# Nanobody changes against a bacterial TfoX N-terminal domain-containing protein

Target: MPNIEAVWARIQEHESEEFHQIRGKAFHYGMFGGSIALSTTNQQIAKSDFEKALERVPLRNTVPVQDLRGPSYIYAILMDKRIRQNDW

Starting nanobody (numbered sequentially, not by an antibody scheme): QVQLVESGGGSVQAGGSLRLSCAASGQTLSDFAIGWFRQAPGKEREGVAALITFLGRAYYADSVKGRFTVSLDNAKNTVYLQMNSLKPEDTALYYCAAVRKGRETSLSESSYAYWGQGTQVTVSA

Computed backbone of the complex, before any changes:
């Protein structure tokens, strides 16, 4: 199981690429100030939110992360093959 | 490699406006995030604005919010800093800077790899 530093590096590597929320809505993200900025909302999601979510993977849906900021985006990113890379 | 050249600096009276340009060559700015920085005499260089070009998202220092606007002209490969309601404390050497996508962007100068030479802005009372 990779740590948050390794996972964050994967997230950085795939910046600007298209991702999809669980219901199919497309989005992109960019790295800003220790967080990601999103194409679809002014909301930012911190590395620490991803670290907390990483303790709960694999995610069946968004419910296990609804206490975190941006649960639909956290789900979409962590469960994408480019990010999970078969590690969870 | 990307080269950045700032222009549009000059002298204005307080309350006036200026538009700075940051023209890029060598690579298209759509692959970069752009920051604007300034350094006043006797002070450290500070972040003024940032633009994540591929998201179209801009961020501003609190001291300039509502007065400064950053924008991109893809056809000219140029980023602009529109400065309105200028104050004497905006007097500084203004720099544009760039970082390739896939790297962290911020209002901190440590995020940026490529720098222009700067253009002087002087605002008189």

All structures and outcomes here were computed, and none was checked by experiment.

## F54->N/T105->M

This mutant came out far behind the starting design in the prediction. In the binder's CDR2, F54 had rested against target E15, S16 and G30. In CDR3, T105 had touched target F32 and made backbone hydrogen bonds with target M31 and G33. The mutant had no reliable modelled pose, and the two effects could not be separated.

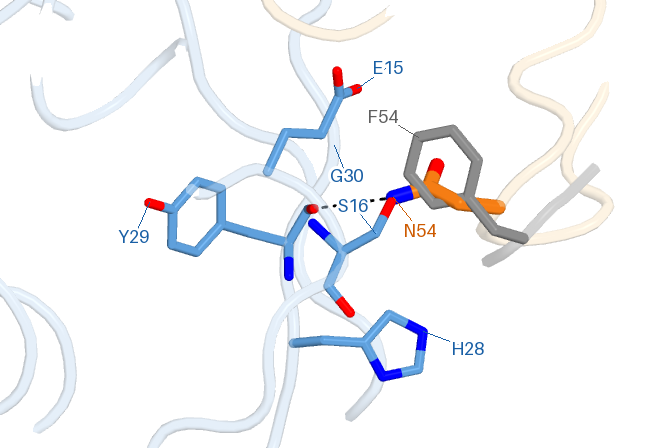
F54->N near target E15, S16 and G30, with the old side chain gray, the new one orange and target residues blue. Only one of the repeated predictions is pictured each time, with dashes for its possible hydrogen bonds; the discussion ignores those that don't recur across predictions.

## L107->F

Predicted affinity was essentially unchanged. In CDR3, L107 had only grazed target F32, whereas phenylalanine packed against it. Binder A50 also gained contact with that ring, and binder Y59 with target Q44, but the extra packing brought no clear benefit.

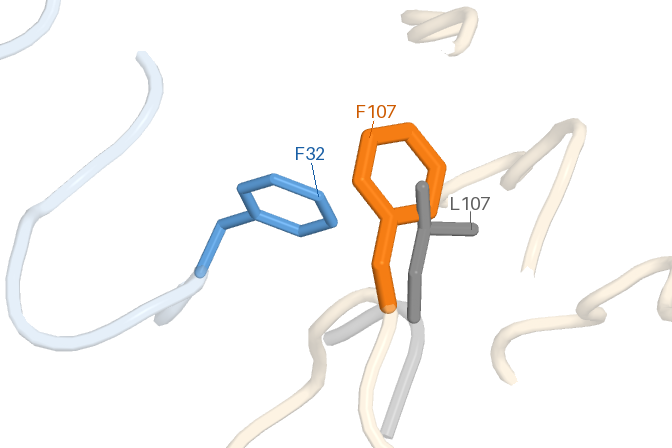
L107->F beside target F32.

## F54->M

The methionine mutant was expected to be a much weaker binder. No dependable pose remained, and this time the loss of F54 alone was responsible. Methionine is hydrophobic but flexible, so the patch at target E15, S16 and G30 probably needed a broad, rigid ring. Glycine, having no side chain, leaves backbone exposed for such a ring to lie on.

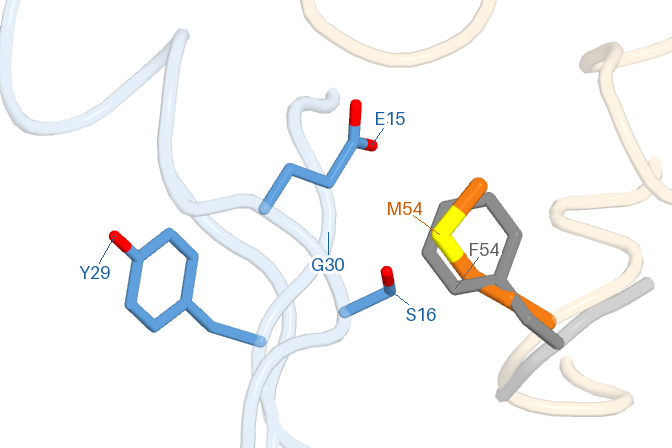
F54->M with target E15, S16, Y29 and G30.

## I34->V

Shortening this CDR1 residue left the prediction about level. Neither side chain made consistent contact with the target, and the binder apparently tolerated losing one methyl group there.

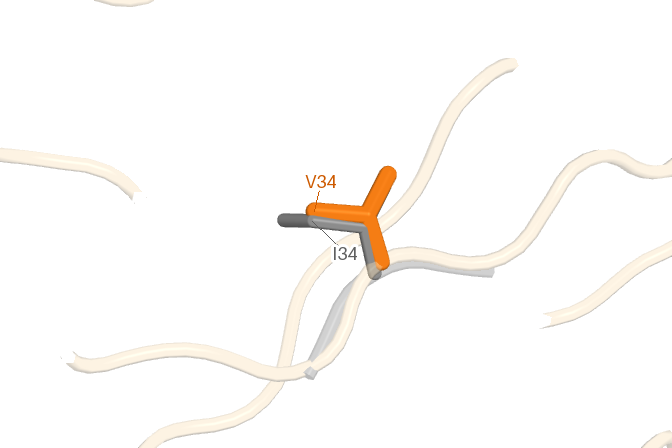
I34->V, with no target residue close enough to draw.

## R103->Y

By the score, this mutant was on a par with the starting design. Arginine and tyrosine both only brushed target Q12, E15 and M31 from CDR3. The positive charge therefore seemed to contribute little, despite the nearby glutamate.

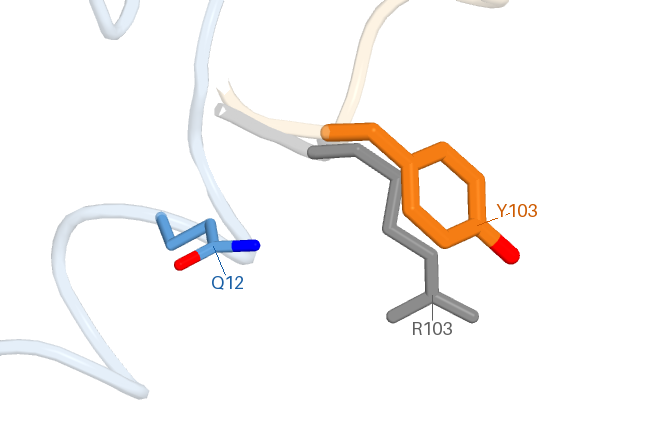
R103->Y near target Q12.

## A50->V

Valine made no real difference to predicted affinity. It turned a glancing CDR2 contact with target F32 into proper packing, and binder Y59 gained contact with target Q44. Again, more hydrophobic surface around F32 was not enough by itself.

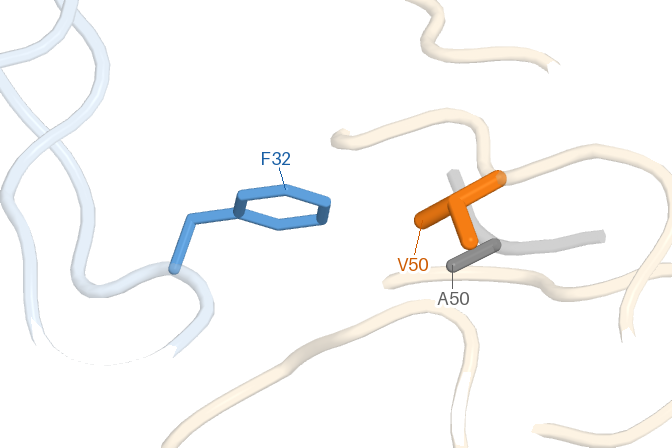
A50->V beside target F32.

## F54->L/L107->Q

This pair was far inferior by the score, and the complex could not be modelled with confidence. Leucine removed the ring lying on target E15, S16 and G30, while glutamine put a polar group near target F32. The methionine result made position 54 the likelier cause, though neither change was tested alone.

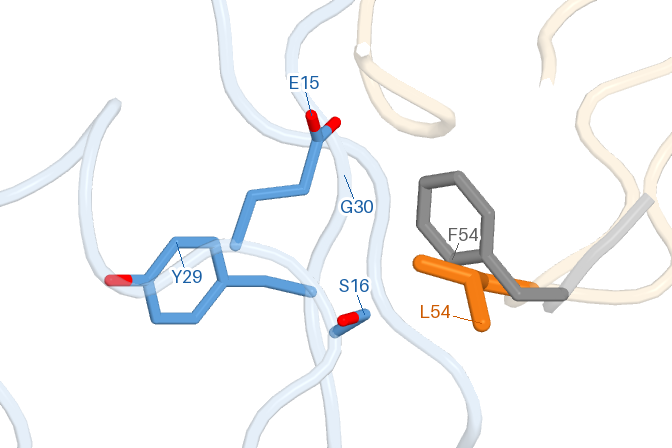
F54->L, laid onto the earlier design's pose, with target E15, S16, Y29 and G30.

## Y112->W

Predicted affinity was much higher, and this mutant became the current lead. Neither residue at this CDR3 position touched the target consistently, but contacts shifted elsewhere. Binder A50, L55 and R57 gained packing against target F32, G30 and A37, respectively. Binder I52 lost its packing on target F32, and R57 lost hydrogen bonds to target N42 and the S39 backbone.

Those trades did not obviously explain so large a gain. The bigger ring may have supported the CDR3 loop from within the nanobody.

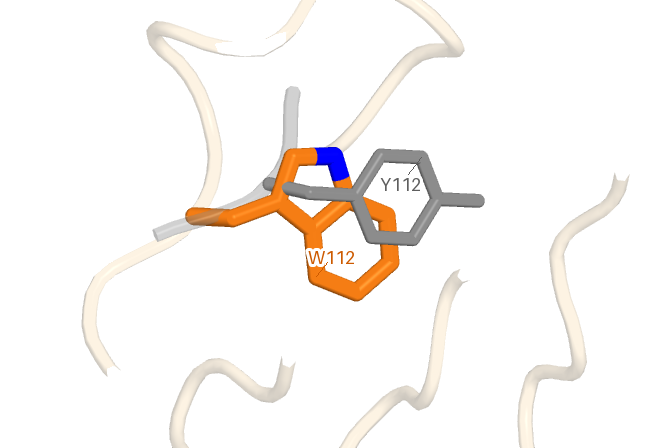
Y112->W, with no target residue near enough to show.

## E104->Y/T105->V

The double change fell far behind the current lead in the prediction, leaving no trustworthy pose. Binder E104 had hydrogen-bonded to target W8, Q12 and the G34 backbone and packed against Q12 and M31. Its neighbor T105 had made a backbone hydrogen bond with target G33. A bulky ring might have fitted poorly in the glutamate's polar surroundings, but valine could also have contributed.

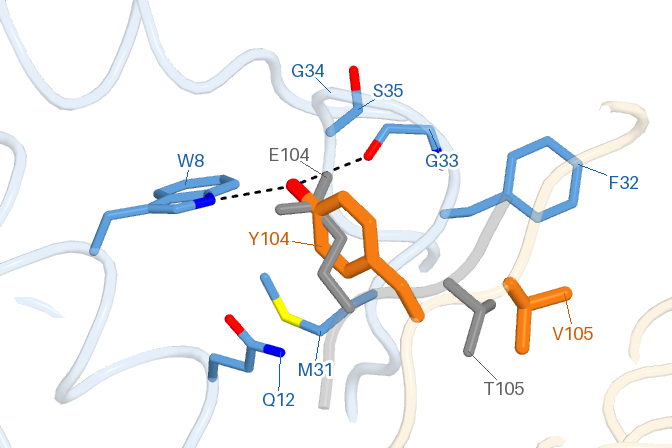
E104->Y/T105->V among target W8, Q12 and M31 through S35.

## F54->T/Y59->I

A much weaker binder was predicted, with no convincing pose. Two CDR2 rings were replaced by smaller, branched side chains. In the current lead, F54 had covered its usual patch and made a backbone hydrogen bond to target H28, while Y59 had leaned on target F32. The result fitted a need for F54 but said little about Y59 alone.

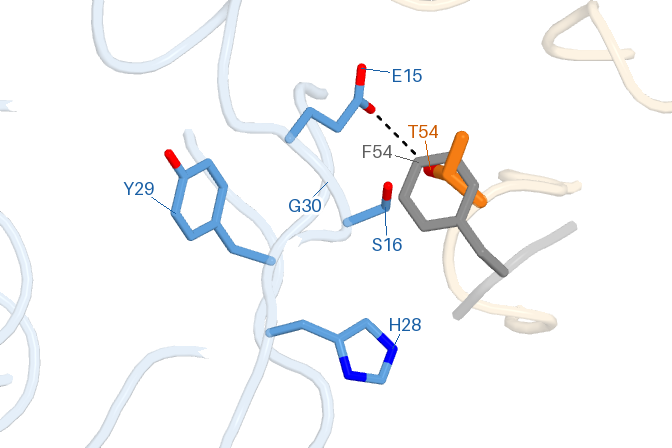
F54->T with target E15, S16, H28, Y29 and G30.

## S106->T/L107->F

Together these CDR3 changes came out ahead in the prediction, giving a new current lead that retained W112. Serine had lightly touched target F32, and threonine brushed G33 as well. Phenylalanine packed against target F32, as leucine by now also did, and binder T105 gained packing there. Binder E104 lost its hydrogen bonds to target W8 and Q12 and its packing on M31, suggesting those were dispensable.

A snugger fit around target F32 was a plausible explanation. However, L107->F had been neutral in the starting design and S106->T was never tested alone, so neither could take the credit.

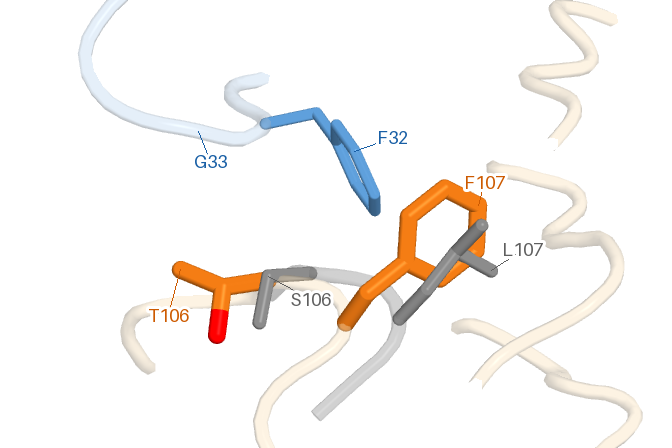
S106->T/L107->F next to target F32 and G33.

## I52->Y/L55->F

Predicted affinity was far lower, and the binder's placement became uncertain. In CDR2, I52 had skimmed target G30, M31 and F32, while L55 had nestled against target H28, Y29, A37 and S39. Two added rings may have crowded the loop against this strand surface, though either could have been the problem.

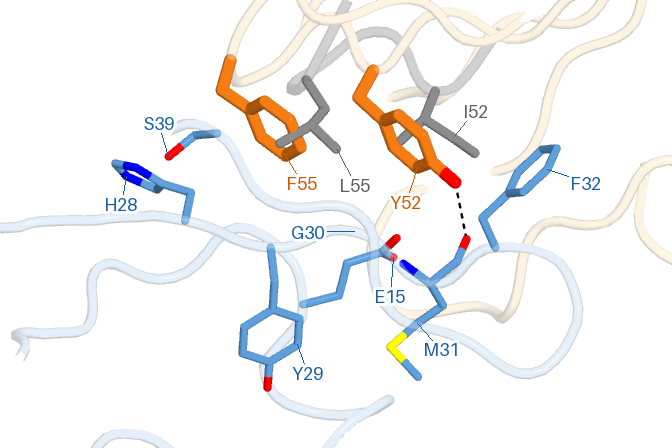
I52->Y/L55->F with target E15, H28 through F32, and S39.

## T105->V

On its own, this change was inferior to the current lead by the score. Valine kept both the packing on target F32 and the backbone hydrogen bond to target G33, so the contacts did not explain the drop. The two side chains are similar in shape, and a methyl may simply have suited the hydroxyl's spot less well.

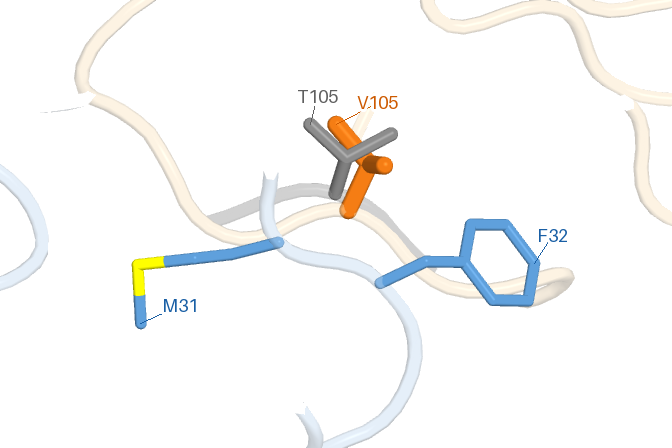
T105->V beside target M31 and F32.

## I52->L

The leucine mutant was expected to be a stronger binder and became the current lead, keeping T106, F107 and W112. Isoleucine had made only marginal contact, but leucine packed against target G30 and M31. The backbone of binder R103 also gained a hydrogen bond to target Q12. Moving the branch one carbon outward probably let the side chain reach the strand without added bulk.

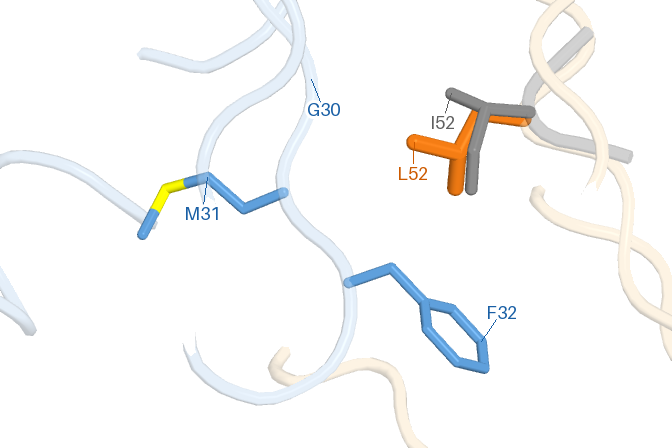
I52->L against target G30, M31 and F32.

## T105->F

Phenylalanine put the design far behind in the prediction. Position 105 kept its contacts with target F32 and G33, but binder L52 lost its packing on target M31, and binder R103 its bond to target Q12. The large ring may have pushed the neighboring parts of the interface out of place.

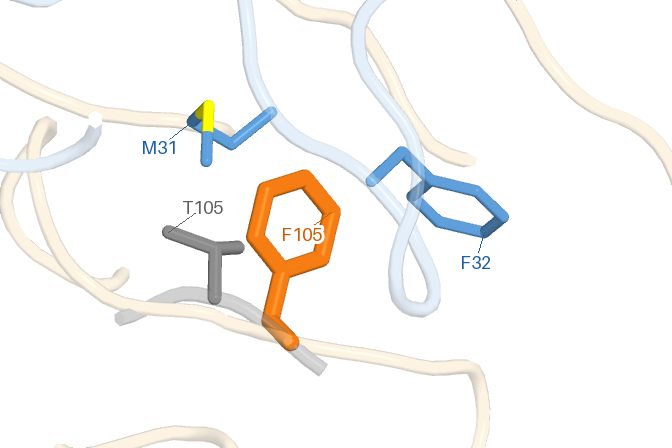
T105->F beside target M31 and F32.

## L29->N/L52->I

Predicted affinity was lower for this pair. Position 29 in CDR1 made no lasting target contact either way. Isoleucine at 52 kept target G30 but lost M31, and the bond from binder R103 to target Q12 disappeared. Binder K101 shifted its packing from target S16 to E15, and binder L55 gained contact with target G30. Undoing the favorable leucine change probably explained the decline, although N29 could have added to it.

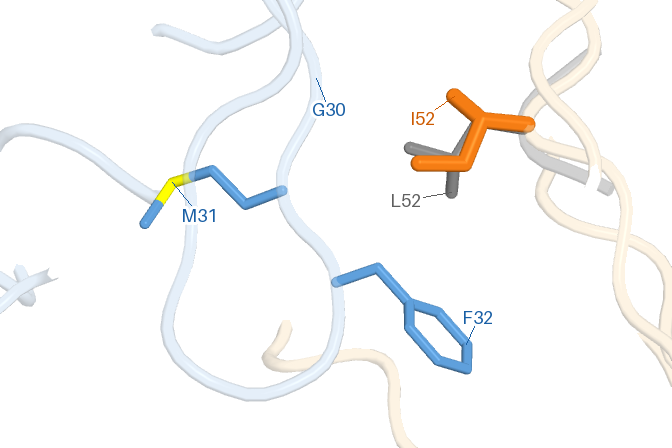
L52->I against target G30, M31 and F32.

## T105->A

Alanine was about even with the current lead by the score and was not carried forward. It preserved the packing on target F32 and the backbone bond to target G33. Binder E104 regained hydrogen bonds to target W8 and Q12, while binder L52, K101 and R103 lost contacts with target M31, S16 and Q12, respectively. The threonine hydroxyl thus appeared optional, with the site tolerating a small side chain better than a larger nonpolar one.

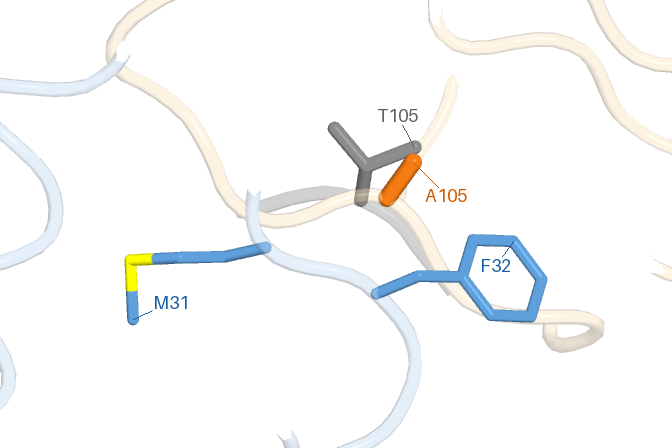
T105->A beside target M31 and F32.

## The resulting design

The best design overall carried I52->L/S106->T/L107->F/Y112->W. It had a confidently modelled interface and came out far ahead of the start in the prediction.

Final sequence: QVQLVESGGGSVQAGGSLRLSCAASGQTLSDFAIGWFRQAPGKEREGVAALLTFLGRAYYADSVKGRFTVSLDNAKNTVYLQMNSLKPEDTALYYCAAVRKGRETTFSESSWAYWGQGTQVTVSA

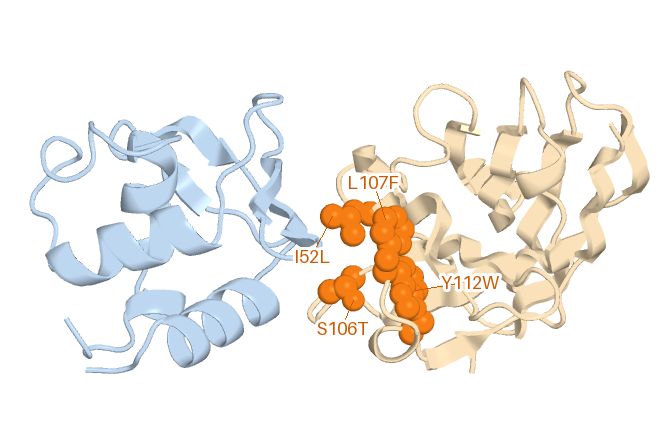
The final complex, with the target pale blue, the binder pale orange and side chains that differ from the start as orange spheres.

## What this target wants from a binder

The predictions favored close coverage of the target's Y29 to F32 strand. In CDR2, that meant phenylalanine at 54, over target E15, S16 and G30, and leucine at 52, against target G30 and M31. Binder L55 covered target Y29, A37 and S39, while binder R57 hydrogen-bonded to the backbone of target L38 and T41, though neither position was varied alone.

Target F32 was surrounded by binder A50, Y59, T105 and F107. The predictions favored threonine or alanine at 105, whose backbone bonded to target G33, along with the T106/F107 pair and tryptophan at 112, away from direct contact. Binder K101 and the backbones of G102 and R103 added hydrogen bonds to target S16, E15 and Q12, respectively.

The changes to avoid, by these predictions, were non-aromatic replacements for F54, valine or phenylalanine at 105, and rings at 52 and 55 together. Extra packing on target F32 alone was not enough to raise predicted affinity.